The target is the PapB/FocB family fimbrial expression transcriptional regulator from Escherichia coli.

Target sequence: MASFEKIDEFDKELFCGEVDEMHFYLLVAVSSIHSKKIILAMKDYLVCGYSRKTVCEMHNVNNGYLSISLARLRRIHYYIKRMIPFYNIDENWGGNGLH

Starting binder sequence, the first baseline: SEEEAEAFVAYMRRRYEEHKARLEADPSPETAAEGMKELFSGLFANSPELSDEHFSEVLGYAKAFVADFIELQARRSQ

Backbone model:
Amino acid sequence: MASFEKIDEFDKELFCGEVDEMHFYLLVAVSSIHSKKIILAMKDYLVCGYSRKTVCEMHNVNNGYLSISLARLRRIHYYIKRMIPFYNIDENWGGNGLH
Amino acid sequence: SEEEAEAFVAYMRRRYEEHKARLEADPSPETAAEGMKELFSGLFANSPELSDEHFSEVLGYAKAFVADFIELQARRSQ
Repeated sequence: MASFEKIDEFDKELFCGEVDEMHFYLLVAVSSIHSKKIILAMKDYLVCGYSRKTVCEMHNVNNGYLSISLARLRRIHYYIKRMIPFYNIDENWGGNGLH
Repeated sequence: SEEEAEAFVAYMRRRYEEHKARLEADPSPETAAEGMKELFSGLFANSPELSDEHFSEVLGYAKAFVADFIELQARRSQ
């Protein structure tokens, strides 16, 4: 028996080297993340496909800090995905429908 | 140098303002993508020469541009 919440939450999360560059920019843009080193490391990891070890060495970033930062970005991504159905529930949003 | 970094920050502010004006005239996804790409690509391409503070300032312009696009879409949806 699979946990729906766990599987759904992490199945479609941001993977190494598979994140579109524009998608990454948007995630950073809506985040509170502003540290230069970690943003560069995350871009090299998520967009460019360099390994965790490589990006930590290249940018002088602790691996634990990278893990925490990726989790923050993935949490933002997850919350955005969970909000999408509220904008597509029906055409009449109690008189405030967006078309 | 510090002078070069400050000049780059000022240049990126002007690029932000120019892209914002283009977006206001044509709030299409294509216009938004062009501005986002220039602002973010310019930031990342020059990041080795930027202090943390200068990086954050230019990043702030790129974030503001995305916020401008979102706001324009909300107004058009009304």

The structures and binding outcomes reported here all come from a structure prediction model; none is measured.

## Mutant 1: position 44

Predicted affinity for the target after p.Phe44Ala is greatly reduced, so the baseline stays unchanged. Phe44 lies on the binder's second helix, where its aromatic ring packs against the target's Tyr25, Ile39, Leu40 and the carbon chain of Lys43. With alanine the model no longer settles on a reliable placement for the binder, so no new contacts can be read. Because this mutation is tested alone, the loss belongs to it. The likely reason is size: a methyl group cannot fill the space of a phenyl ring.

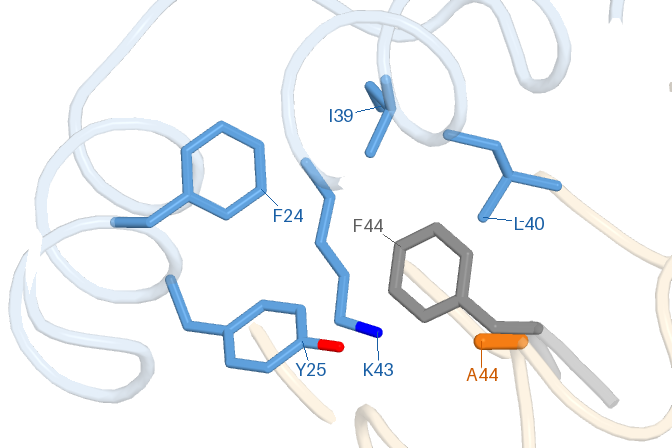
Close-up of p.Phe44Ala, with the old side chain in gray, the new one in orange and the target's Phe24, Tyr25, Ile39, Leu40 and Lys43 in blue. Only one of the repeated predictions is pictured each time, with dashes for its possible hydrogen bonds; only those that persist from model to model count as bonds in the text.

## Mutant 2: positions 41, 47, 56 and 63

The sequence containing p.Ser41Leu/p.Ser47Phe/p.Ser56Tyr/p.Lys63Trp is predicted to bind the target much more loosely, and it is set aside. In the baseline, Ser41 and Ser47 are on helix 2, and Ser56 and Lys63 on helix 3. Ser41 and Ser56 make only slight contact, with the target's Tyr25 and His34 respectively. Ser47 packs on target Leu40, and its backbone hydrogen-bonds to target Lys36. Lys63 packs on Val28 and Ala29 of the target, and its side chain hydrogen-bonds to the backbone of Ser31 and Ile33. The mutant has no dependable pose. Replacing the charged Lys63 with tryptophan probably costs those side-chain hydrogen bonds, but the four mutations cannot be judged separately.

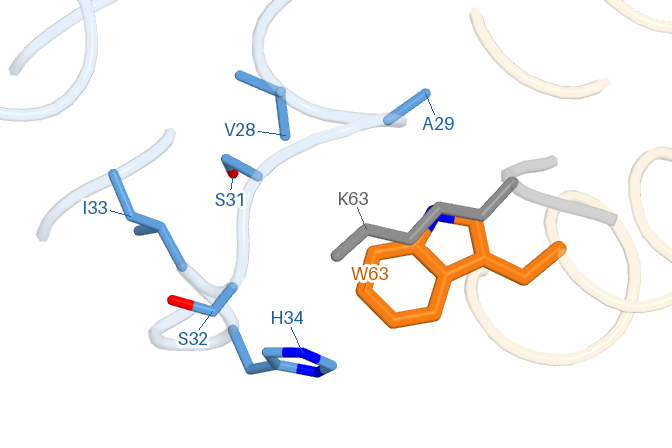
Close-up of p.Lys63Trp, with the target's Val28, Ala29, Ser31, Ser32, Ile33 and His34.

## Mutant 3: positions 41, 48, 66 and 77

p.Ser41Phe/p.Pro48Glu/p.Val66Tyr/p.Ser77Asp appears to impair predicted binding to the target, plainly though not drastically, and the baseline is kept. On helix 2, Phe41 gains packing on the target's Glu21, Met22 and Tyr25, while Glu48 gives up the slight touch that Pro48 has with Lys36. On helix 3, residue 66 trades packing on target Leu26 and Ala29 for packing on Ala29 and Val30. Residue 77 has no steady contact before or after. Elsewhere, the binder's Met36 loses its packing on target Leu26. The larger aromatic side chains may disturb the fit around Leu26 more than their new contacts repay, though which mutation is responsible remains open.

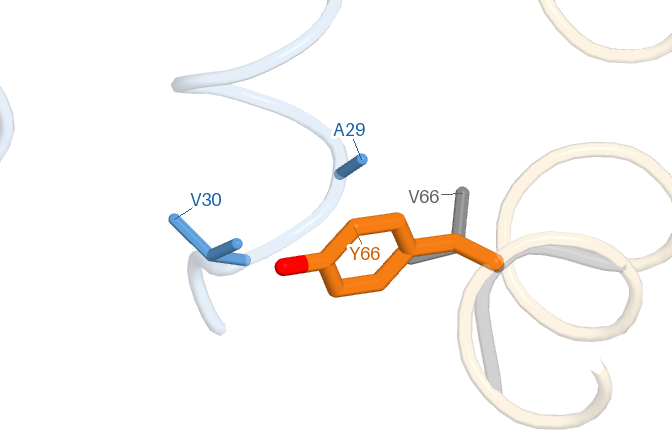
Close-up of p.Val66Tyr beside the target's Ala29 and Val30, with the old binder laid onto the new pose.

## Mutant 4: position 47

If this binder is edited by p.Ser47Ala, it is predicted to bind the target far more strongly. The mutation is carried forward into a new baseline. Residue 47 sits on helix 2, facing target Leu40 and close to Lys36. The listed contacts are the same before and after: the residue's backbone still hydrogen-bonds to Lys36, and its side chain still packs on Leu40. They therefore do not account for the size of the gain. One plausible contribution is polarity, since alanine puts no hydroxyl group against the nonpolar Leu40.

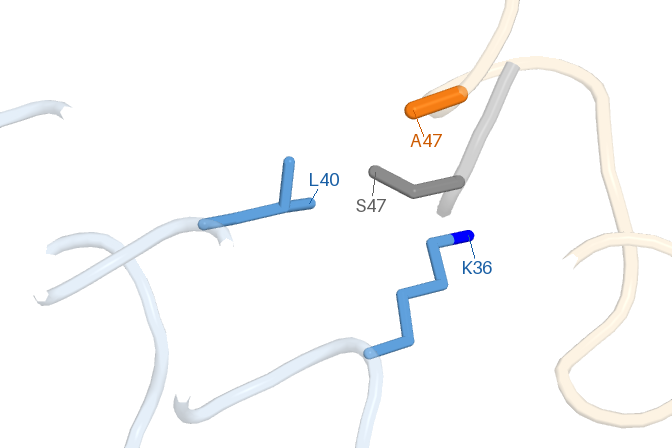
Close-up of p.Ser47Ala, with the target's Lys36 and Leu40.

## Mutant 5: positions 29, 36, 44 and 52

Under p.Pro29Glu/p.Met36Lys/p.Phe44Ile/p.Asp52Asn, predicted binding to the target is much worse, and none of the four mutations is kept. Pro29, on helix 2, has no steady target contact in the baseline, and Asp52, on helix 3, only grazes target Lys36. The other two positions, both on helix 2, do more: Met36 packs on the target's Met22 and Leu26, and Phe44 on Tyr25, Ile39, Leu40 and Lys43. The model finds no trustworthy pose for the mutant. A likely factor is the charge that lysine brings to a nonpolar patch at position 36, together with the loss of the aromatic ring at 44, but the set does not separate them.

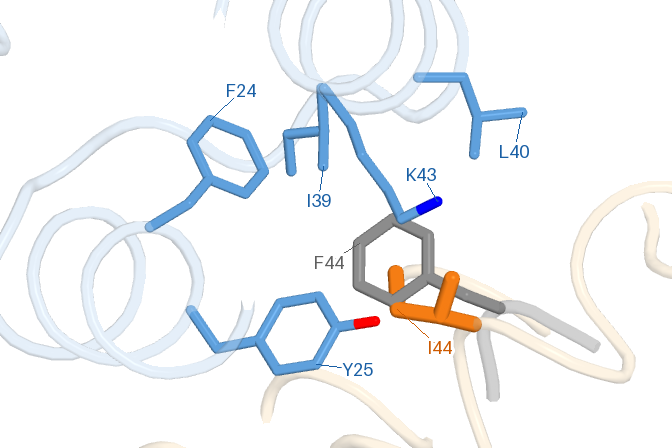
Close-up of p.Phe44Ile, with the target's Phe24, Tyr25, Ile39, Leu40 and Lys43.

## Mutant 6: positions 44 and 52

The predicted binding outcome for p.Phe44Tyr/p.Asp52Glu, with the baseline as the point of comparison, is a large loss, and the baseline stands. Tyr44 still packs on the target's Leu40 and Lys43 but no longer on Tyr25 or Ile39. Glu52, on helix 3, does better than Asp52 on paper, packing on target Lys36 and hydrogen-bonding to its backbone. Those added contacts do not rescue the mutant. Tyrosine's extra hydroxyl may be poorly accommodated in a mostly nonpolar site, although the paired mutation leaves this uncertain.

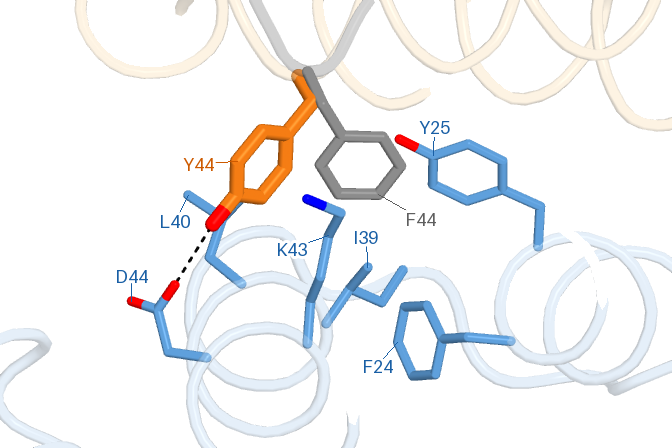
Close-up of p.Phe44Tyr, with the target's Phe24, Tyr25, Ile39, Leu40, Lys43 and Asp44.

## Mutant 7: positions 37, 40, 41 and 63

Predicted affinity for the target after p.Lys37Arg/p.Phe40Met/p.Ser41Thr/p.Lys63Arg is improved. All four mutations join p.Ser47Ala in the new baseline. On helix 2, residue 37 packs on target Met22 both before and after, and residue 41 stays at the edge of Tyr25. Met40 keeps the packing on Tyr25 but exchanges Ala29 for Val28. On helix 3, Arg63 still packs on Ala29, and its side chain hydrogen-bonds to the backbone of the target's Val28, Ser31 and Ile33, one residue more than Lys63 reaches. The unchanged Phe44 also gains packing on target Phe24, while Val66 loses its packing on Ala29. Arginine's larger hydrogen-bonding group may help at position 63, but the gain belongs to the set as a whole.

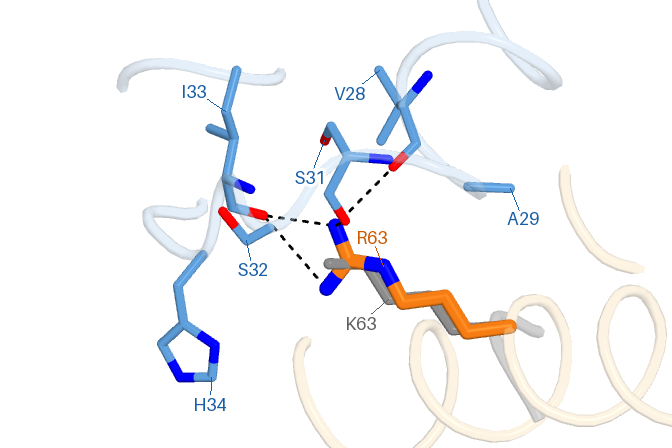
Close-up of p.Lys63Arg, with the target's Val28, Ala29, Ser31, Ser32, Ile33 and His34.

## Mutant 8: positions 73 and 76

The sequence containing p.Gln73Glu/p.Arg76Tyr is predicted to bind the target much more loosely, so the baseline does not change. Both positions are near the end of helix 3, at the margin of the interface. Gln73 has a slight contact with target Trp93, which Glu73 loses; residue 76 has no steady contact in either version. Arg63 even gains a hydrogen bond to the backbone of target Ala29. These contacts do not explain so large a loss.

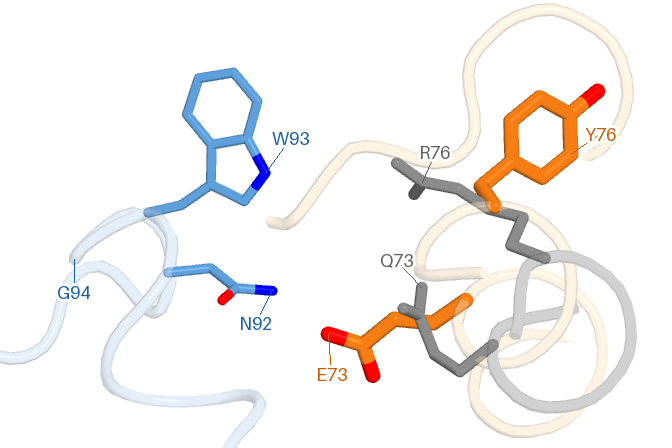
Close-up of p.Gln73Glu/p.Arg76Tyr, with the target's Asn92, Trp93 and Gly94.

## Mutant 9: position 55

p.Phe55Leu appears to impair predicted binding to the target severely, and phenylalanine is retained. Phe55 is on helix 3, where it packs on the target's Ile39 and the carbon chain of Lys36. The leucine version has no reliable pose, so its contacts cannot be compared. As a single mutation, it shows that the model favors phenylalanine over leucine here. Leucine is nonpolar too, so the difference probably lies in the size or aromatic character of the ring.

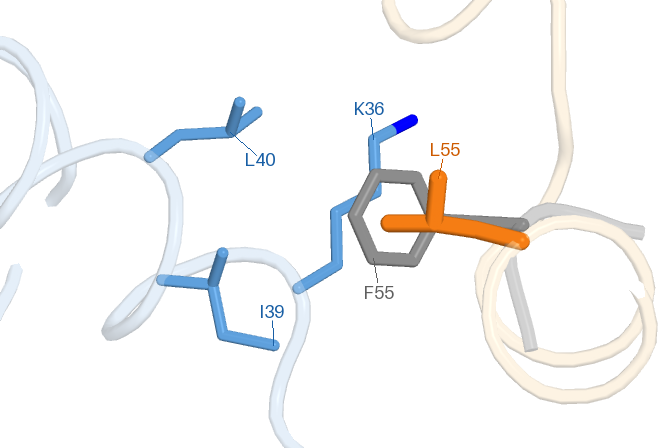
Close-up of p.Phe55Leu, with the target's Lys36, Ile39 and Leu40.

## Mutant 10: positions 36, 44, 47 and 77

If this binder is edited by p.Met36Ile/p.Phe44Leu/p.Ala47Ser/p.Ser77Arg, it is predicted to bind the target far less strongly, and the baseline remains. Ile36 keeps packing on target Met22 but trades Leu26 for Tyr25. Leu44 packs on Leu40 alone, where Phe44 also reaches Phe24, Tyr25, Ile39 and Lys43. Ser47 keeps its backbone hydrogen bond to Lys36, but its packing moves from Leu40 to Lys36. Arg77, on helix 3, only brushes target Asn88. Arg37 gains a salt bridge with target Glu21, and Arg63 gains hydrogen bonds to His34 and the backbone of Ala29. The smaller side chain at 44 plausibly outweighs these polar gains, though the mutations are not tested apart.

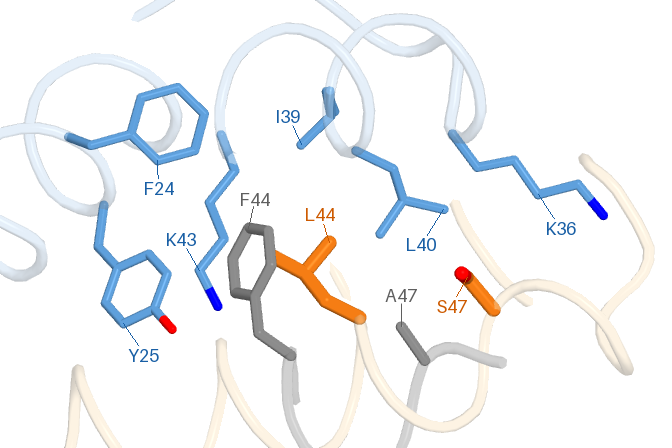
Close-up of p.Phe44Leu and p.Ala47Ser, with the target's Phe24, Tyr25, Lys36, Ile39, Leu40 and Lys43.

## Mutant 11: positions 50 and 76

Under p.Leu50Gly/p.Arg76Gln, predicted binding to the target is much worse, and neither mutation is adopted. Residue 50 lies in the loop between helices 2 and 3, and its backbone hydrogen bond to target Lys36 survives the change to glycine. Residue 76 has no steady contact in either version. Phe44 loses its packing on target Phe24, while Arg63 gains hydrogen bonds to His34 and the backbone of Ala29. Glycine's flexibility may loosen the loop, but the contacts alone do not settle the cause.

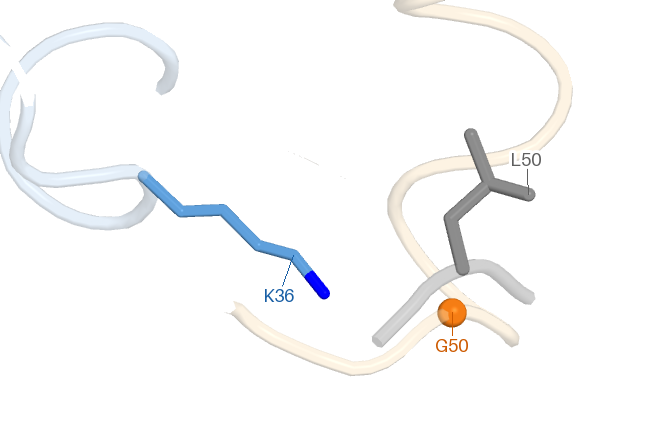
Close-up of p.Leu50Gly, with the target's Lys36.

## Mutant 12: positions 44, 47, 52 and 59

The predicted binding outcome for p.Phe44Val/p.Ala47Ile/p.Asp52His/p.Leu59Gln, with the baseline as the point of comparison, is a large loss, and all four are dropped. In the baseline, Phe44 packs on five target residues and Ala47 on Leu40, while Asp52 lightly touches Lys36. Leu59, on helix 3, has slight contact with the target's Val28, Ile33 and Ile39. The mutant has no dependable pose. Valine is probably too small to replace the ring at 44, though any of the other changes could contribute.

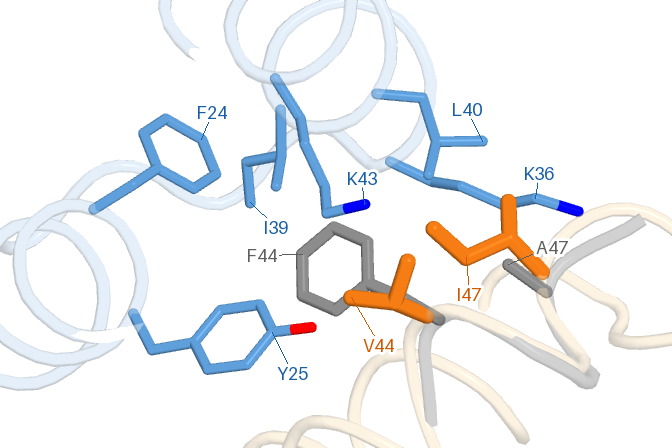
Close-up of p.Phe44Val and p.Ala47Ile, laid onto the earlier design's pose, with the target's Phe24, Tyr25, Lys36, Ile39, Leu40 and Lys43.

## Mutant 13: position 48

Predicted affinity for the target after p.Pro48Asp is essentially unchanged, and proline stays in the baseline. Residue 48 is near the end of helix 2, at the rim of the interface. Pro48 makes slight contact with target Lys36; Asp48 does the same and also grazes Leu40. Aspartate's negative charge could suit the positive Lys36, but with contact this light, any benefit is probably small.

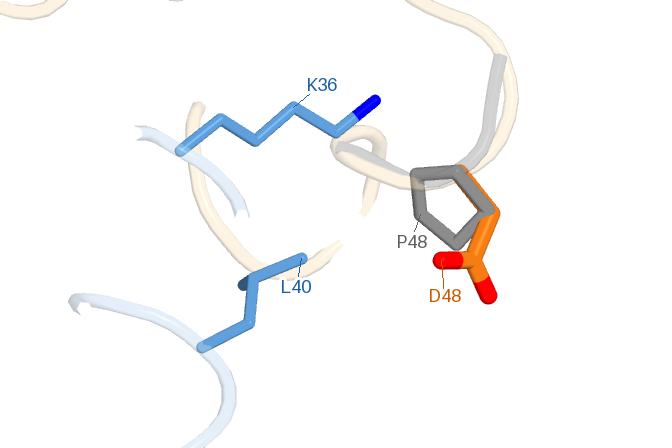
Close-up of p.Pro48Asp, with the target's Lys36 and Leu40.

## Mutant 14: positions 33 and 44

The sequence containing p.Ala33Arg/p.Phe44Gln is predicted to bind the target much more loosely, and the baseline is retained. Ala33, on helix 2, lightly touches target Met22, while Phe44 packs on Phe24, Tyr25, Ile39, Leu40 and Lys43. No reliable pose emerges for the mutant. Glutamine's polar amide is a poor match for the largely nonpolar surroundings of position 44, a likely but unisolated cause.

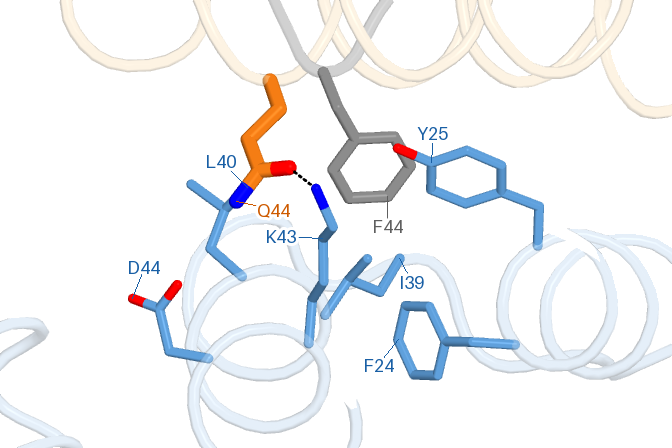
Close-up of p.Phe44Gln, with the target's Phe24, Tyr25, Ile39, Leu40, Lys43 and Asp44.

## Mutant 15: positions 36, 37, 40 and 63

p.Met36Leu/p.Arg37Glu/p.Met40Asn/p.Arg63Thr appears to impair predicted binding to the target severely, and none of it is carried forward. The baseline residues all contribute contacts: Met36 packs on the target's Met22 and Leu26, Arg37 on Met22, and Met40 on Tyr25 and Val28. Arg63 packs on Ala29 and hydrogen-bonds through its side chain to the backbone of Val28, Ser31 and Ile33. The mutant has no trustworthy pose. Threonine is probably too short to replace arginine's hydrogen bonds, but the blame cannot be assigned among four mutations.

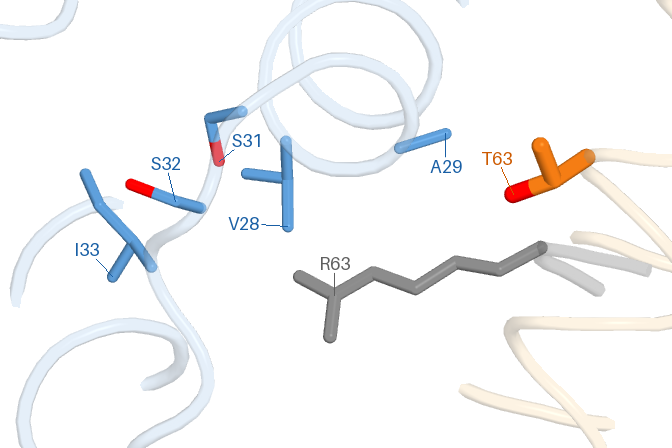
Close-up of p.Arg63Thr, with the target's Val28, Ala29, Ser31, Ser32 and Ile33.

## Mutant 16: positions 33 and 66

If this binder is edited by p.Ala33Met/p.Val66Leu, it is predicted to bind the target more strongly, and both mutations enter the baseline. On helix 2, Met33 packs on the target's Met22 and Leu26, where Ala33 only touches Met22. On helix 3, Leu66 packs on Ala29, where Val66 has slight contact with Ala29 and Val30. Arg63 also gains a hydrogen bond to the backbone of Ala29. The longer nonpolar side chains probably cover more of this greasy surface, with the credit shared between them.

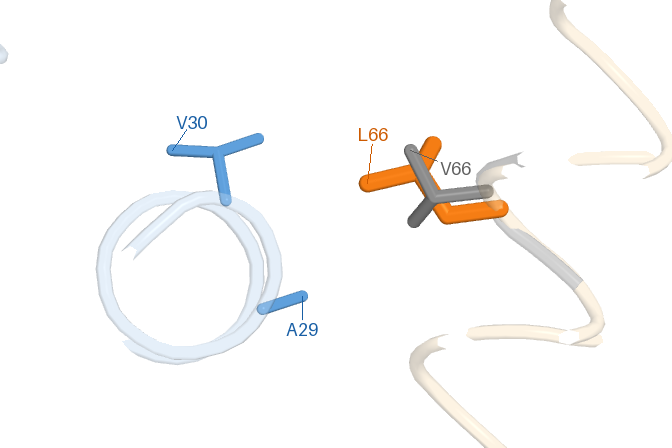
Close-up of p.Val66Leu, with the target's Ala29 and Val30.

## Final design

The last baseline is the best design overall, and it is predicted to bind far more strongly than the starting binder. It carries p.Ala33Met/p.Lys37Arg/p.Phe40Met/p.Ser41Thr/p.Ser47Ala/p.Lys63Arg/p.Val66Leu.

Final binder sequence: SEEEAEAFVAYMRRRYEEHKARLEADPSPETAMEGMRELMTGLFANAPELSDEHFSEVLGYARAFLADFIELQARRSQ

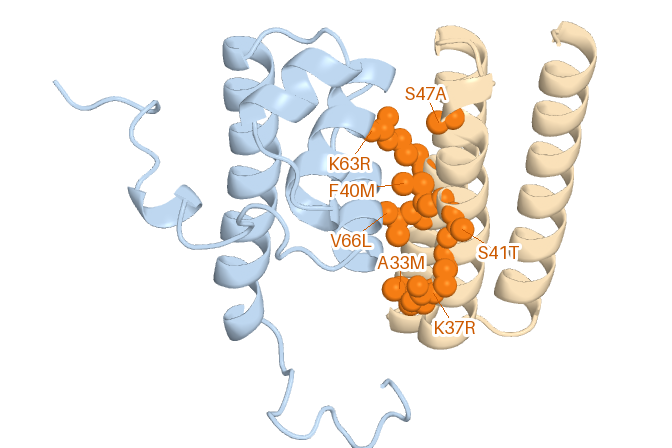
The whole final complex, with the target in pale blue, the binder in pale orange and the side chains that differ from the starting binder as orange spheres.

## What this target wants from a binder

The predictions favor a nonpolar face on helix 2 with large aromatic anchors. Position 44 calls for phenylalanine, set among the target's Phe24, Tyr25, Ile39, Leu40 and Lys43. Alanine fails there alone, and isoleucine, tyrosine, leucine, valine and glutamine all appear in losing combinations. Position 55, against Lys36 and Ile39, also favors phenylalanine, with leucine failing alone.

Position 47 favors a small, nonpolar alanine beside Leu40. Serine is clearly weaker in the direct comparison, while phenylalanine and isoleucine occur only in losing sets. Methionines at 33, 36 and 40 suit the patch formed by Met22, Tyr25, Leu26 and Val28; charged or polar replacements there accompany losses, though never in isolation.

Position 63 favors a long, positively charged side chain that can hydrogen-bond to the target backbone between Val28 and Ile33. Lysine serves, and arginine arrives with a gain, while tryptophan and threonine sit in losing sets. At 66, leucine beside Ala29 belongs to a winning pair, and tyrosine to a losing group.

Leucine at loop position 50 is best left alone, as is the end of helix 3 around 73 and 76, although the evidence there is combined and the contacts explain little. Position 48 tolerates aspartate without benefit. Above all, extra polar contacts at the rim do not appear to make up for a weakened nonpolar core.